# Nanobody variants against an anti-sigma factor antagonist

The target was an anti-sigma factor antagonist from Planctomycetota, possibly a single domain of it.

Target sequence: MGPGASTALVEAVGDIDMQRSADFQRGLMEVLDRRPRQIVVDLSGVAYMDSSGVASLVKLLARVRREKIGLRLAGLTSRVRSVFEITRLDSVFDIFGSAQEALQP

Starting nanobody, numbered sequentially along the chain: EVQLQESGGGLVQAGGSLRLSCAASGSITGYNALGWYRQAPGKQREVVAVILKSGILYYVDSVKGRFTISRDNAKNTVYLQMNSLKPEDTAVYYCNVAKDLSGIDGEWGKGTLVTVSS

Structure prediction before any mutation:
Amino acid sequence: MGPGASTALVEAVGDIDMQRSADFQRGLMEVLDRRPRQIVVDLSGVAYMDSSGVASLVKLLARVRREKIGLRLAGLTSRVRSVFEITRLDSVFDIFGSAQEALQP
Amino acid sequence: EVQLQESGGGLVQAGGSLRLSCAASGSITGYNALGWYRQAPGKQREVVAVILKSGILYYVDSVKGRFTISRDNAKNTVYLQMNSLKPEDTAVYYCNVAKDLSGIDGEWGKGTLVTVSS
């Protein structure tokens, strides 16, 4: 699987809190270990995310920048979007209304 | 030691849909990765879709937006909904339960053949 040939779609399901954030982060890193050109993280199934979940996404961002992998987030729910806006992370990530939009070239 | 049995394969026209099921002989909640892989004649087995215990669903690029993986823990069953099928989706589809995305040291089903005609 070459860097320019693949997009990995990751769908997160369920809340991402302190108890689940380590597994969430590990799963994201497992996907990146397959060396995709781009990763799309669909968050439409996530009603709640606390600071540990946000930290996992920031760690993902740091790694994709280091490895020159594309990163797109999609489907932020209203509570999650509010967290991103308060922390100004909405300007740091490429955010799309849906995974379908994010999967377009 | 869990045993896996796939079903739902068959012959379908391009553009059609199939739903594959994978029944496990015991609980699947203890595995970190539940997935579907496929092998076309003369090719290596490749990942199609995987559910990680973390709640992450992973899909290979060629099936994204067309295939959906899911599970029913009460029935110890993993599903693959396959929509908008293409001739290049023709393969034997295998169910796998494992400790990670690699599928290494996991349990494999016997496979179910999917043929997509043009």
């Amino acid at each position: 699987m070459g860097p320019g040939a693949s997009t990995a779609l990751v769908e997160a399901v369920g809340d991402i809190d302190m108890q689940r954030s380590a597994d969430f982060q590990r799963g994201l890193m497992e996907v990146l270990d397959r060396r995709p050109r781009q990763i799309v993280v669909d968050l439409s199934g996530v009603a709640y995310m606390d600071s540990s979940g946000v930290a996992s996404l920031v760690k993902l961002l740091a790694r994709v920048r280091r490895e020159k992998i594309g990163l797109r987030l999609a489907g932020l729910t209203s509570r999650v979007r509010s967290v991103f806006e308060i922390t100004r992370l909405d300007s740091v990530f490429d955010i799309f209304g849906s995974a379908q939009e994010a999967l377009q070239p | 030691e869990v045993q896996l049995q796939e079903s739902g394969g068959g012959l379908v026209q391009a553009g059609g849909s199939l739903r594959l099921s994978c029944a496990a002989s015991g609980s699947i909640t203890g595995y970190n990765a539940l997935g579907w892989y496929r092998q076309a004649p003369g090719k290596q087995r490749e990942v199609v879709a995987v559910i990680l215990k973390s709640g992450i669903l992973y899909y290979v690029d060629s099936v994204k937006g067309r295939f959906t993986i899911s599970r029913d823990n009460a029935k110890n069953t993993v599903y693959l909904q396959m929509n908008s099928l293409k001739p290049e989706d023709t393969a034997v589809y295998y169910c796998n339960v494992a400790k990670d995305l690699s599928g290494i040291d996991g349990e494999w089903g016997k496979g179910t053949l999917v043929t997509v005609s043009s």

All structures and outcomes here were computed, so each ranking reflects a prediction and not a laboratory measurement.

## 1. I56L

Ile56, in the binder's CDR2, lay against the target's Val10, Phe24, Gly27 and Leu28. With leucine there, the variant ranked higher and became the template. Leu56 kept those contacts and added Ala12. Branching farther from the backbone probably let it fit this hydrophobic patch between strand and helix more closely.

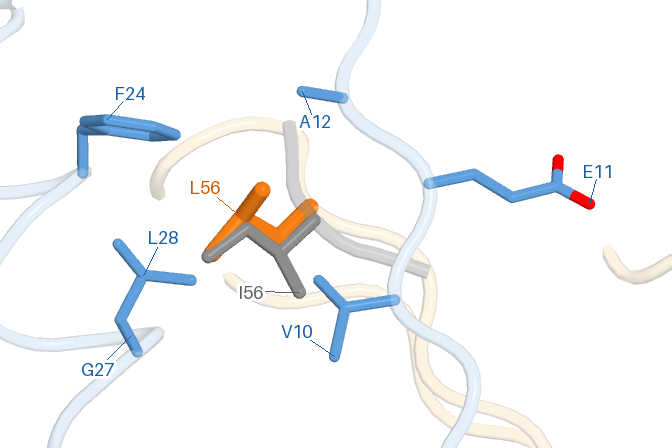
I56L (old side chain gray, new orange) with target residues Val10, Ala12, Phe24, Gly27 and Leu28 in blue. These views use one predicted model apiece and draw its polar contacts as dashes; the text follows the consensus of the predictions, so the two can differ.

## 2. G55D

Gly55 of CDR2 only grazed the target's Glu11 and Arg20. Aspartate made the modelled interaction stronger and was carried forward. Asp55 lightly brushed the same residues, plus Ala12 and Val13. A negative charge near Arg20 may have helped, but such faint contacts did not explain the gain.

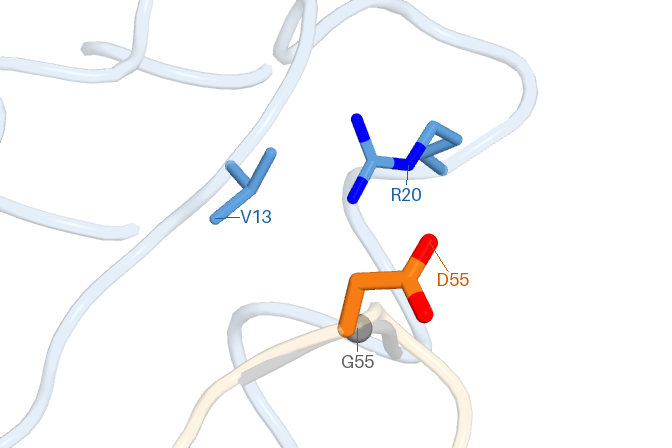
G55D beside target residues Val13 and Arg20.

## 3. L101Q

Leu101, in CDR3, made a backbone hydrogen bond to the target's Glu30 and rested against Glu30, Val31 and Arg34. The glutamine variant ranked far lower and could not be placed reliably on the target. A polar amide probably suited this stretch of helix poorly, since Val31 and the carbon stems of its charged neighbors offer a nonpolar surface.

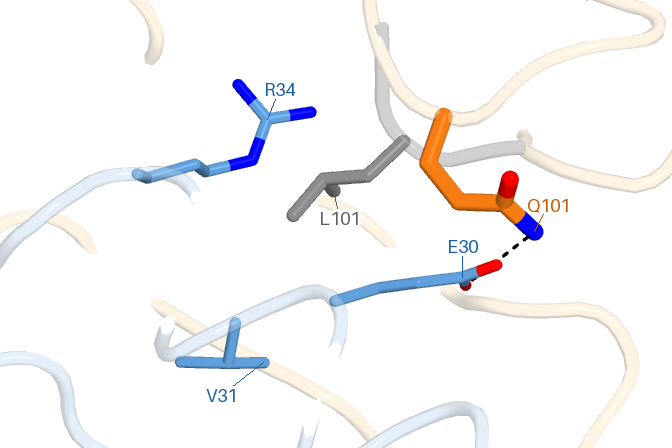
L101Q with target residues Glu30, Val31 and Arg34.

## 4. Y58L

Tyr58 of CDR2 contacted the target's Ala8, Val31 and Arg34. Leucine left the ranking about the same, and the template kept tyrosine. Leu58 held Ala8 and Val31 and exchanged Arg34 for Met1, while the binder's Leu57 stopped leaning on Glu11. A sizeable aliphatic group could apparently stand in for the ring.

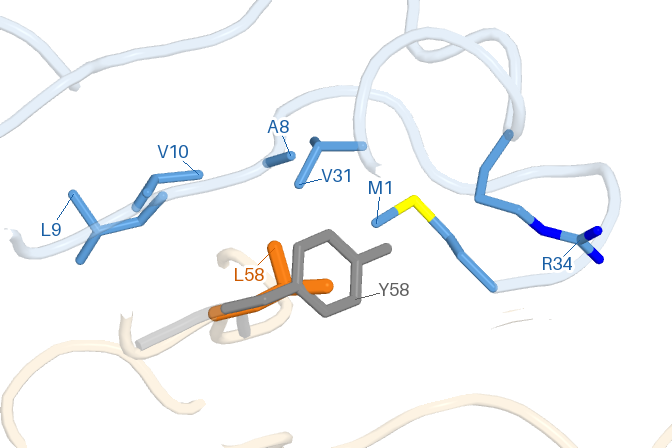
Y58L with target residues Met1, Ala8, Val31 and Arg34.

## 5. S54G

Ser54 of CDR2 sat against the target's Asp23. The glycine variant ranked higher and took over as the template. Gly54 lost that contact but formed a backbone hydrogen bond to Arg20, as serine had in the starting design. Glycine's flexibility may have let the turn settle more easily against the helix.

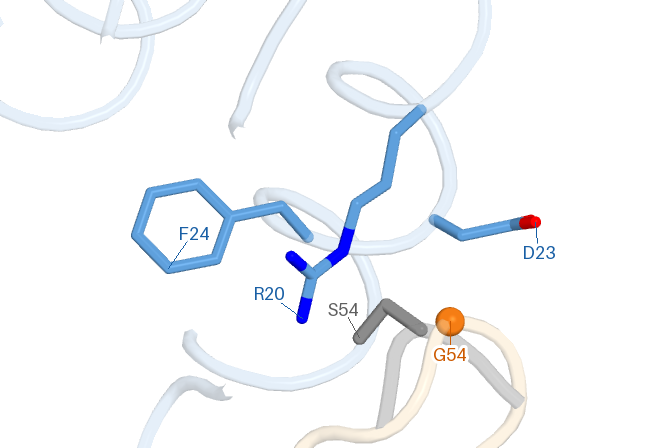
S54G near target residues Arg20, Asp23 and Phe24.

## 6. Y58S

In this template, Tyr58 touched the target's Ala8 and Val31. Serine made the modelled interaction much weaker and was dropped. Ser58 only skimmed Leu9, Val10 and Val31, and was probably too small and polar to cover the surface that tyrosine and leucine had reached.

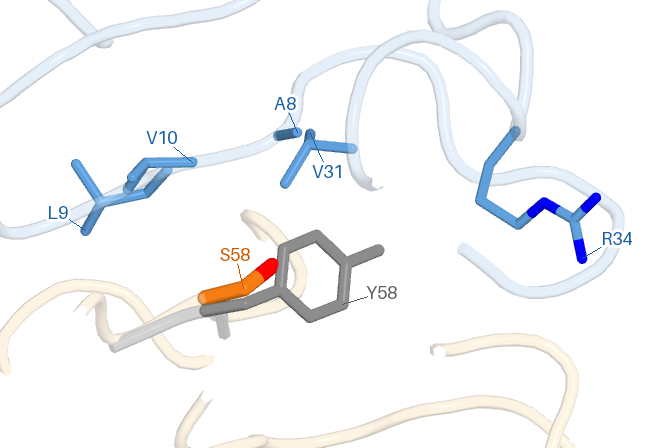
Y58S with target residues Ala8, Leu9, Val10 and Val31.

## 7. L101I

Leu101 was hydrogen-bonded through its backbone to the target's Glu30 and lay against Val31 and Arg34. The ranking hardly moved with isoleucine, so leucine stayed. Ile101 kept the bond and contacted Glu30 and Arg34, though not Val31. Nonpolar bulk seemed to matter more here than exact shape.

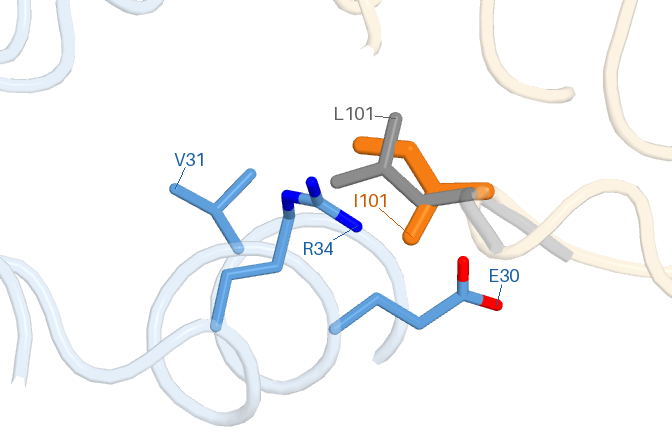
L101I beside target residues Glu30, Val31 and Arg34.

## 8. D100P

Asp100 of CDR3 had only a glancing contact with the target's Glu30. With proline, the variant ranked far lower, and the prediction gave no dependable arrangement of the complex. So slight a contact could hardly account for this. Proline restricts the backbone and may have displaced the neighboring Leu101.

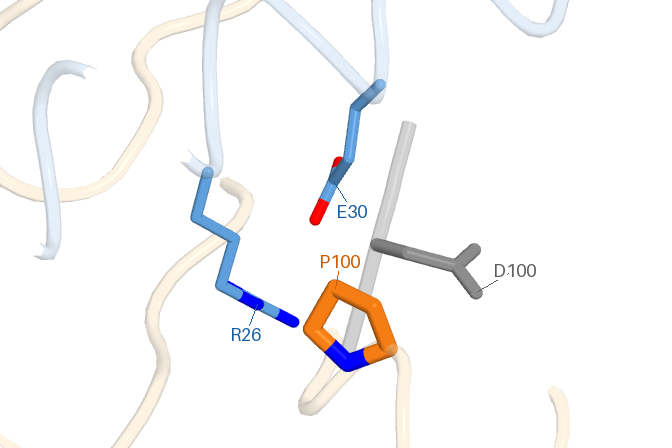
D100P, overlaid on the template's pose, near target residues Arg26 and Glu30.

## 9. L57A

Leu57 of CDR2 shared a backbone-to-backbone hydrogen bond with the target's Glu11. Alanine ranked far lower and left the binder's position uncertain. It can form the same bond, so the side chain was probably responsible. Leucine favors an extended strand more than alanine does, and in some earlier models it also rested on Glu11.

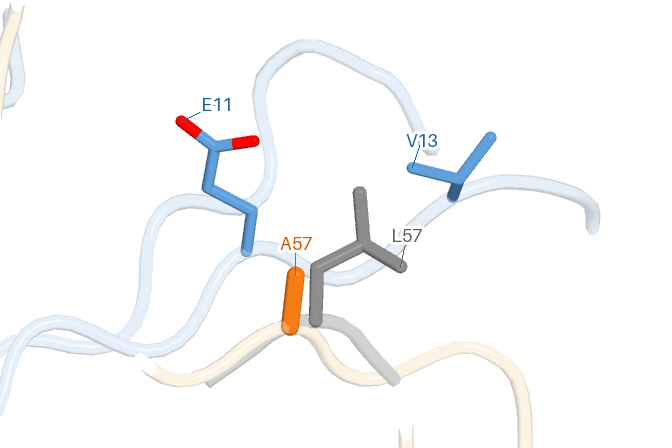
L57A with target residues Glu11 and Val13.

## 10. L56I

Leu56 contacted the target's Val10, Ala12, Phe24, Gly27 and Leu28. On returning to isoleucine, the modelled interaction became much weaker, and leucine was retained. Ile56 kept every contact except Leu28, which alone hardly explained so large a drop. The result agreed with variant 1 in suggesting that this patch distinguishes between the isomers.

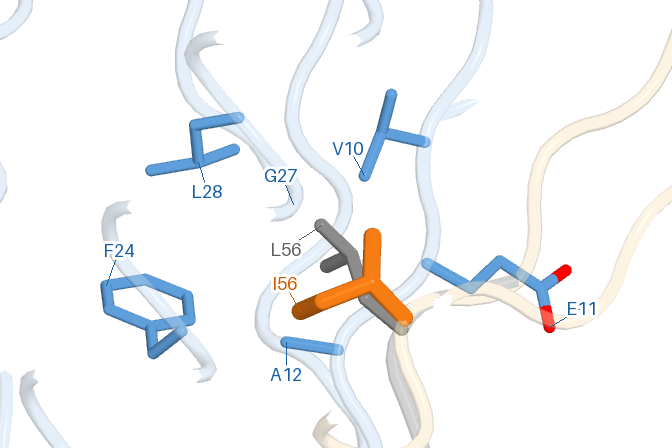
L56I among target residues Val10, Ala12, Phe24, Gly27 and Leu28.

## 11. G54D

The backbone of Gly54 was hydrogen-bonded to the target's Arg20. The aspartate variant ranked far lower, with no trustworthy placement on the target. A carboxylate here may have been repelled by the target's Asp23, or may have crowded a turn that favored glycine even over serine.

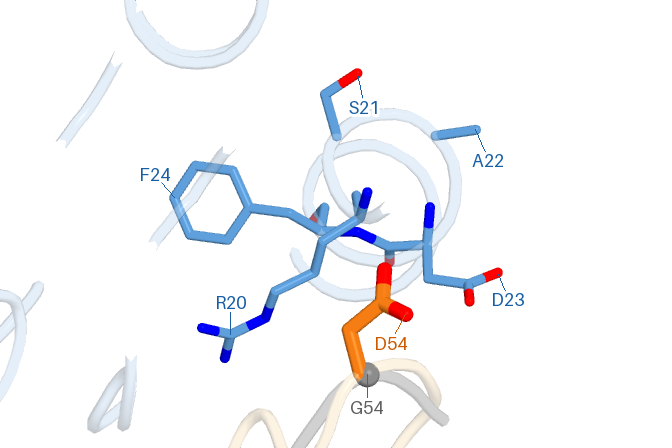
G54D, superimposed on the template's pose, near target residues Arg20, Asp23 and Phe24.

## 12. L56Y

Leu56 occupied the patch formed by the target's Val10, Ala12, Phe24, Gly27 and Leu28. Tyrosine ranked far lower, and no reliable complex emerged. Its long, rigid ring and polar hydroxyl were probably a poor match for a site already sensitive to side-chain shape.

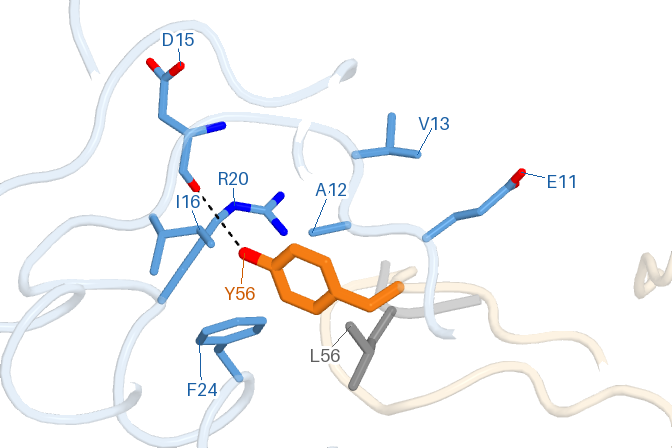
L56Y with target residues Ala12, Val13, Arg20 and Phe24.

## 13. L101A

Leu101 lay against the target's Val31 and Arg34, its backbone bonded to Glu30. With alanine the variant ranked far lower, and its docking was uncertain. A methyl group likely covered too little of the helix. Together with the glutamine and isoleucine results, this suggested a need for both size and hydrophobicity.

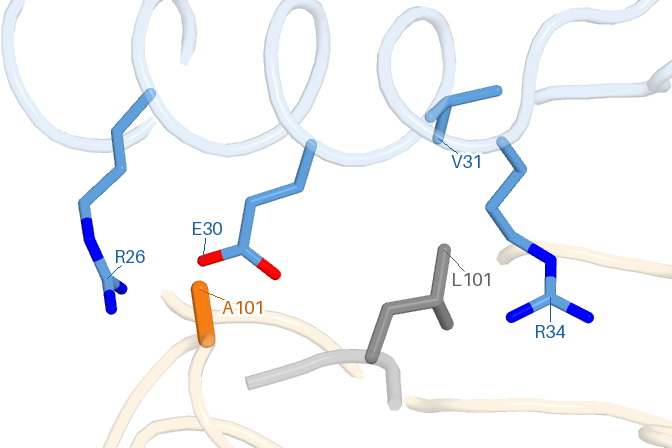
L101A, laid over the template's pose, with target residues Glu30, Val31 and Arg34.

## 14. Y58F

Tyr58 rested on the target's Ala8 and Val31. Phenylalanine strengthened the modelled interaction, and this variant became the template. Phe58 kept both contacts and also reached Arg34, as tyrosine had in earlier models. Losing the hydroxyl may have let the ring sit more comfortably while covering more surface than leucine could.

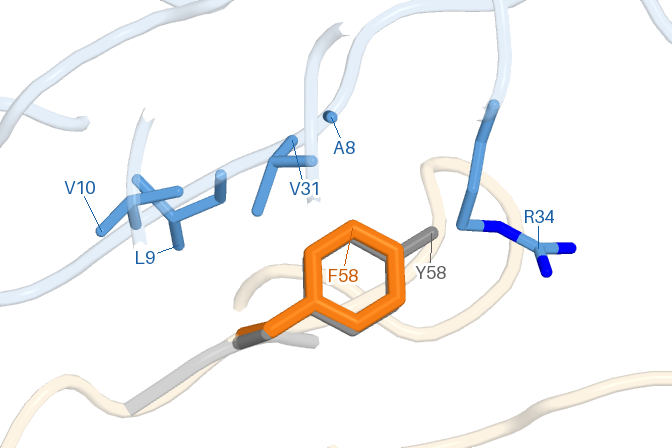
Y58F with target residues Ala8, Val31 and Arg34.

## 15. D55G

Asp55 now made backbone hydrogen bonds to the target's Val13 backbone and to Arg20. Reverting to glycine left the modelled interaction essentially unchanged, and aspartate stayed. Gly55 kept the Val13 bond but lost the one to Arg20. The benefit seen in variant 2 may have depended on context, perhaps fading once Gly54 was present.

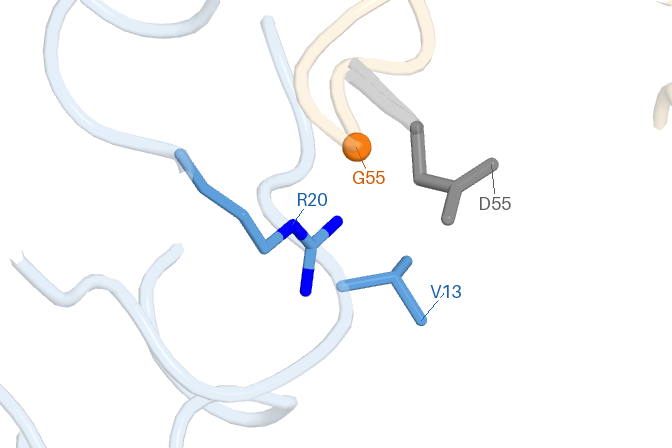
D55G beside target residues Val13 and Arg20.

## 16. L52G

Leu52 of CDR2 lay over the target's Gly27. The glycine variant ranked far lower and was not kept. Gly52 had no lasting contact with the target, and the binder's Asp55 lost its bonds to Val13 and Arg20, although its Lys53 gained a contact with Arg26. Leucine probably both covered the helix where Gly27 leaves room and braced the CDR2 turn.

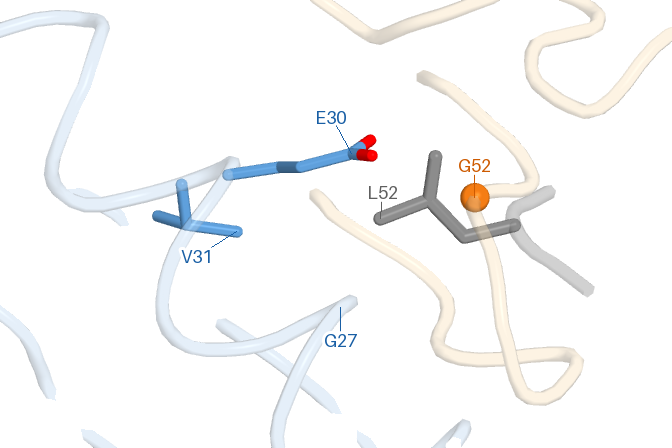
L52G near target residues Gly27, Glu30 and Val31.

## The resulting design

The best design was variant 14, carrying S54G, G55D, I56L and Y58F. It ranked far higher than the starting nanobody, and its interface was predicted with confidence.

Final sequence: EVQLQESGGGLVQAGGSLRLSCAASGSITGYNALGWYRQAPGKQREVVAVILKGDLLFYVDSVKGRFTISRDNAKNTVYLQMNSLKPEDTAVYYCNVAKDLSGIDGEWGKGTLVTVSS

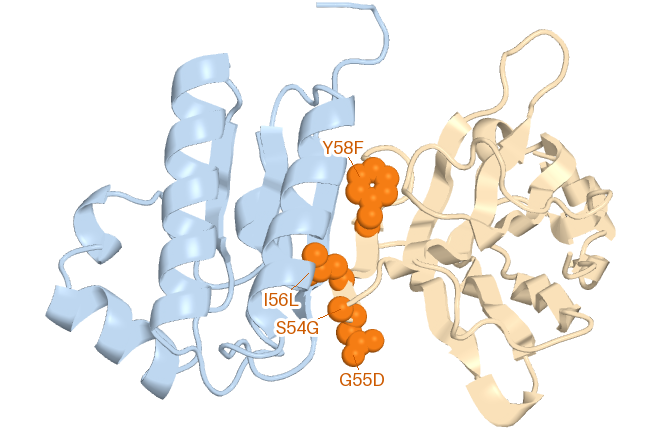
The final complex, with the target in pale blue, the binder in pale orange and the substituted side chains as orange spheres.

## What the target wants

The predictions favored a CDR2 running along the target's strand, with binder residues 55, 57 and 59 bonded backbone to backbone with Val13, Glu11 and Leu9. Framework residues Val47, Asp61 and Lys64 also touched the target but were never varied.

Nonpolar side chains appeared to carry the interface. Binder position 56 favored leucine against the target's Val10, Ala12, Phe24 and Gly27, while isoleucine and tyrosine fared worse. Position 58 needed bulk over Ala8 and Val31: phenylalanine ranked best, tyrosine and leucine were comparable, and serine fell far behind. In CDR3, position 101 accepted leucine or isoleucine against the helix around Glu30 and Arg34, but not glutamine or alanine.

At the CDR2 turn, the predictions favored glycine at 54, near the target's Arg20, after which either aspartate or glycine served at 55. They argued against aspartate at 54, proline at 100, and trimming the binder's Leu52 to glycine or its Leu57 to alanine.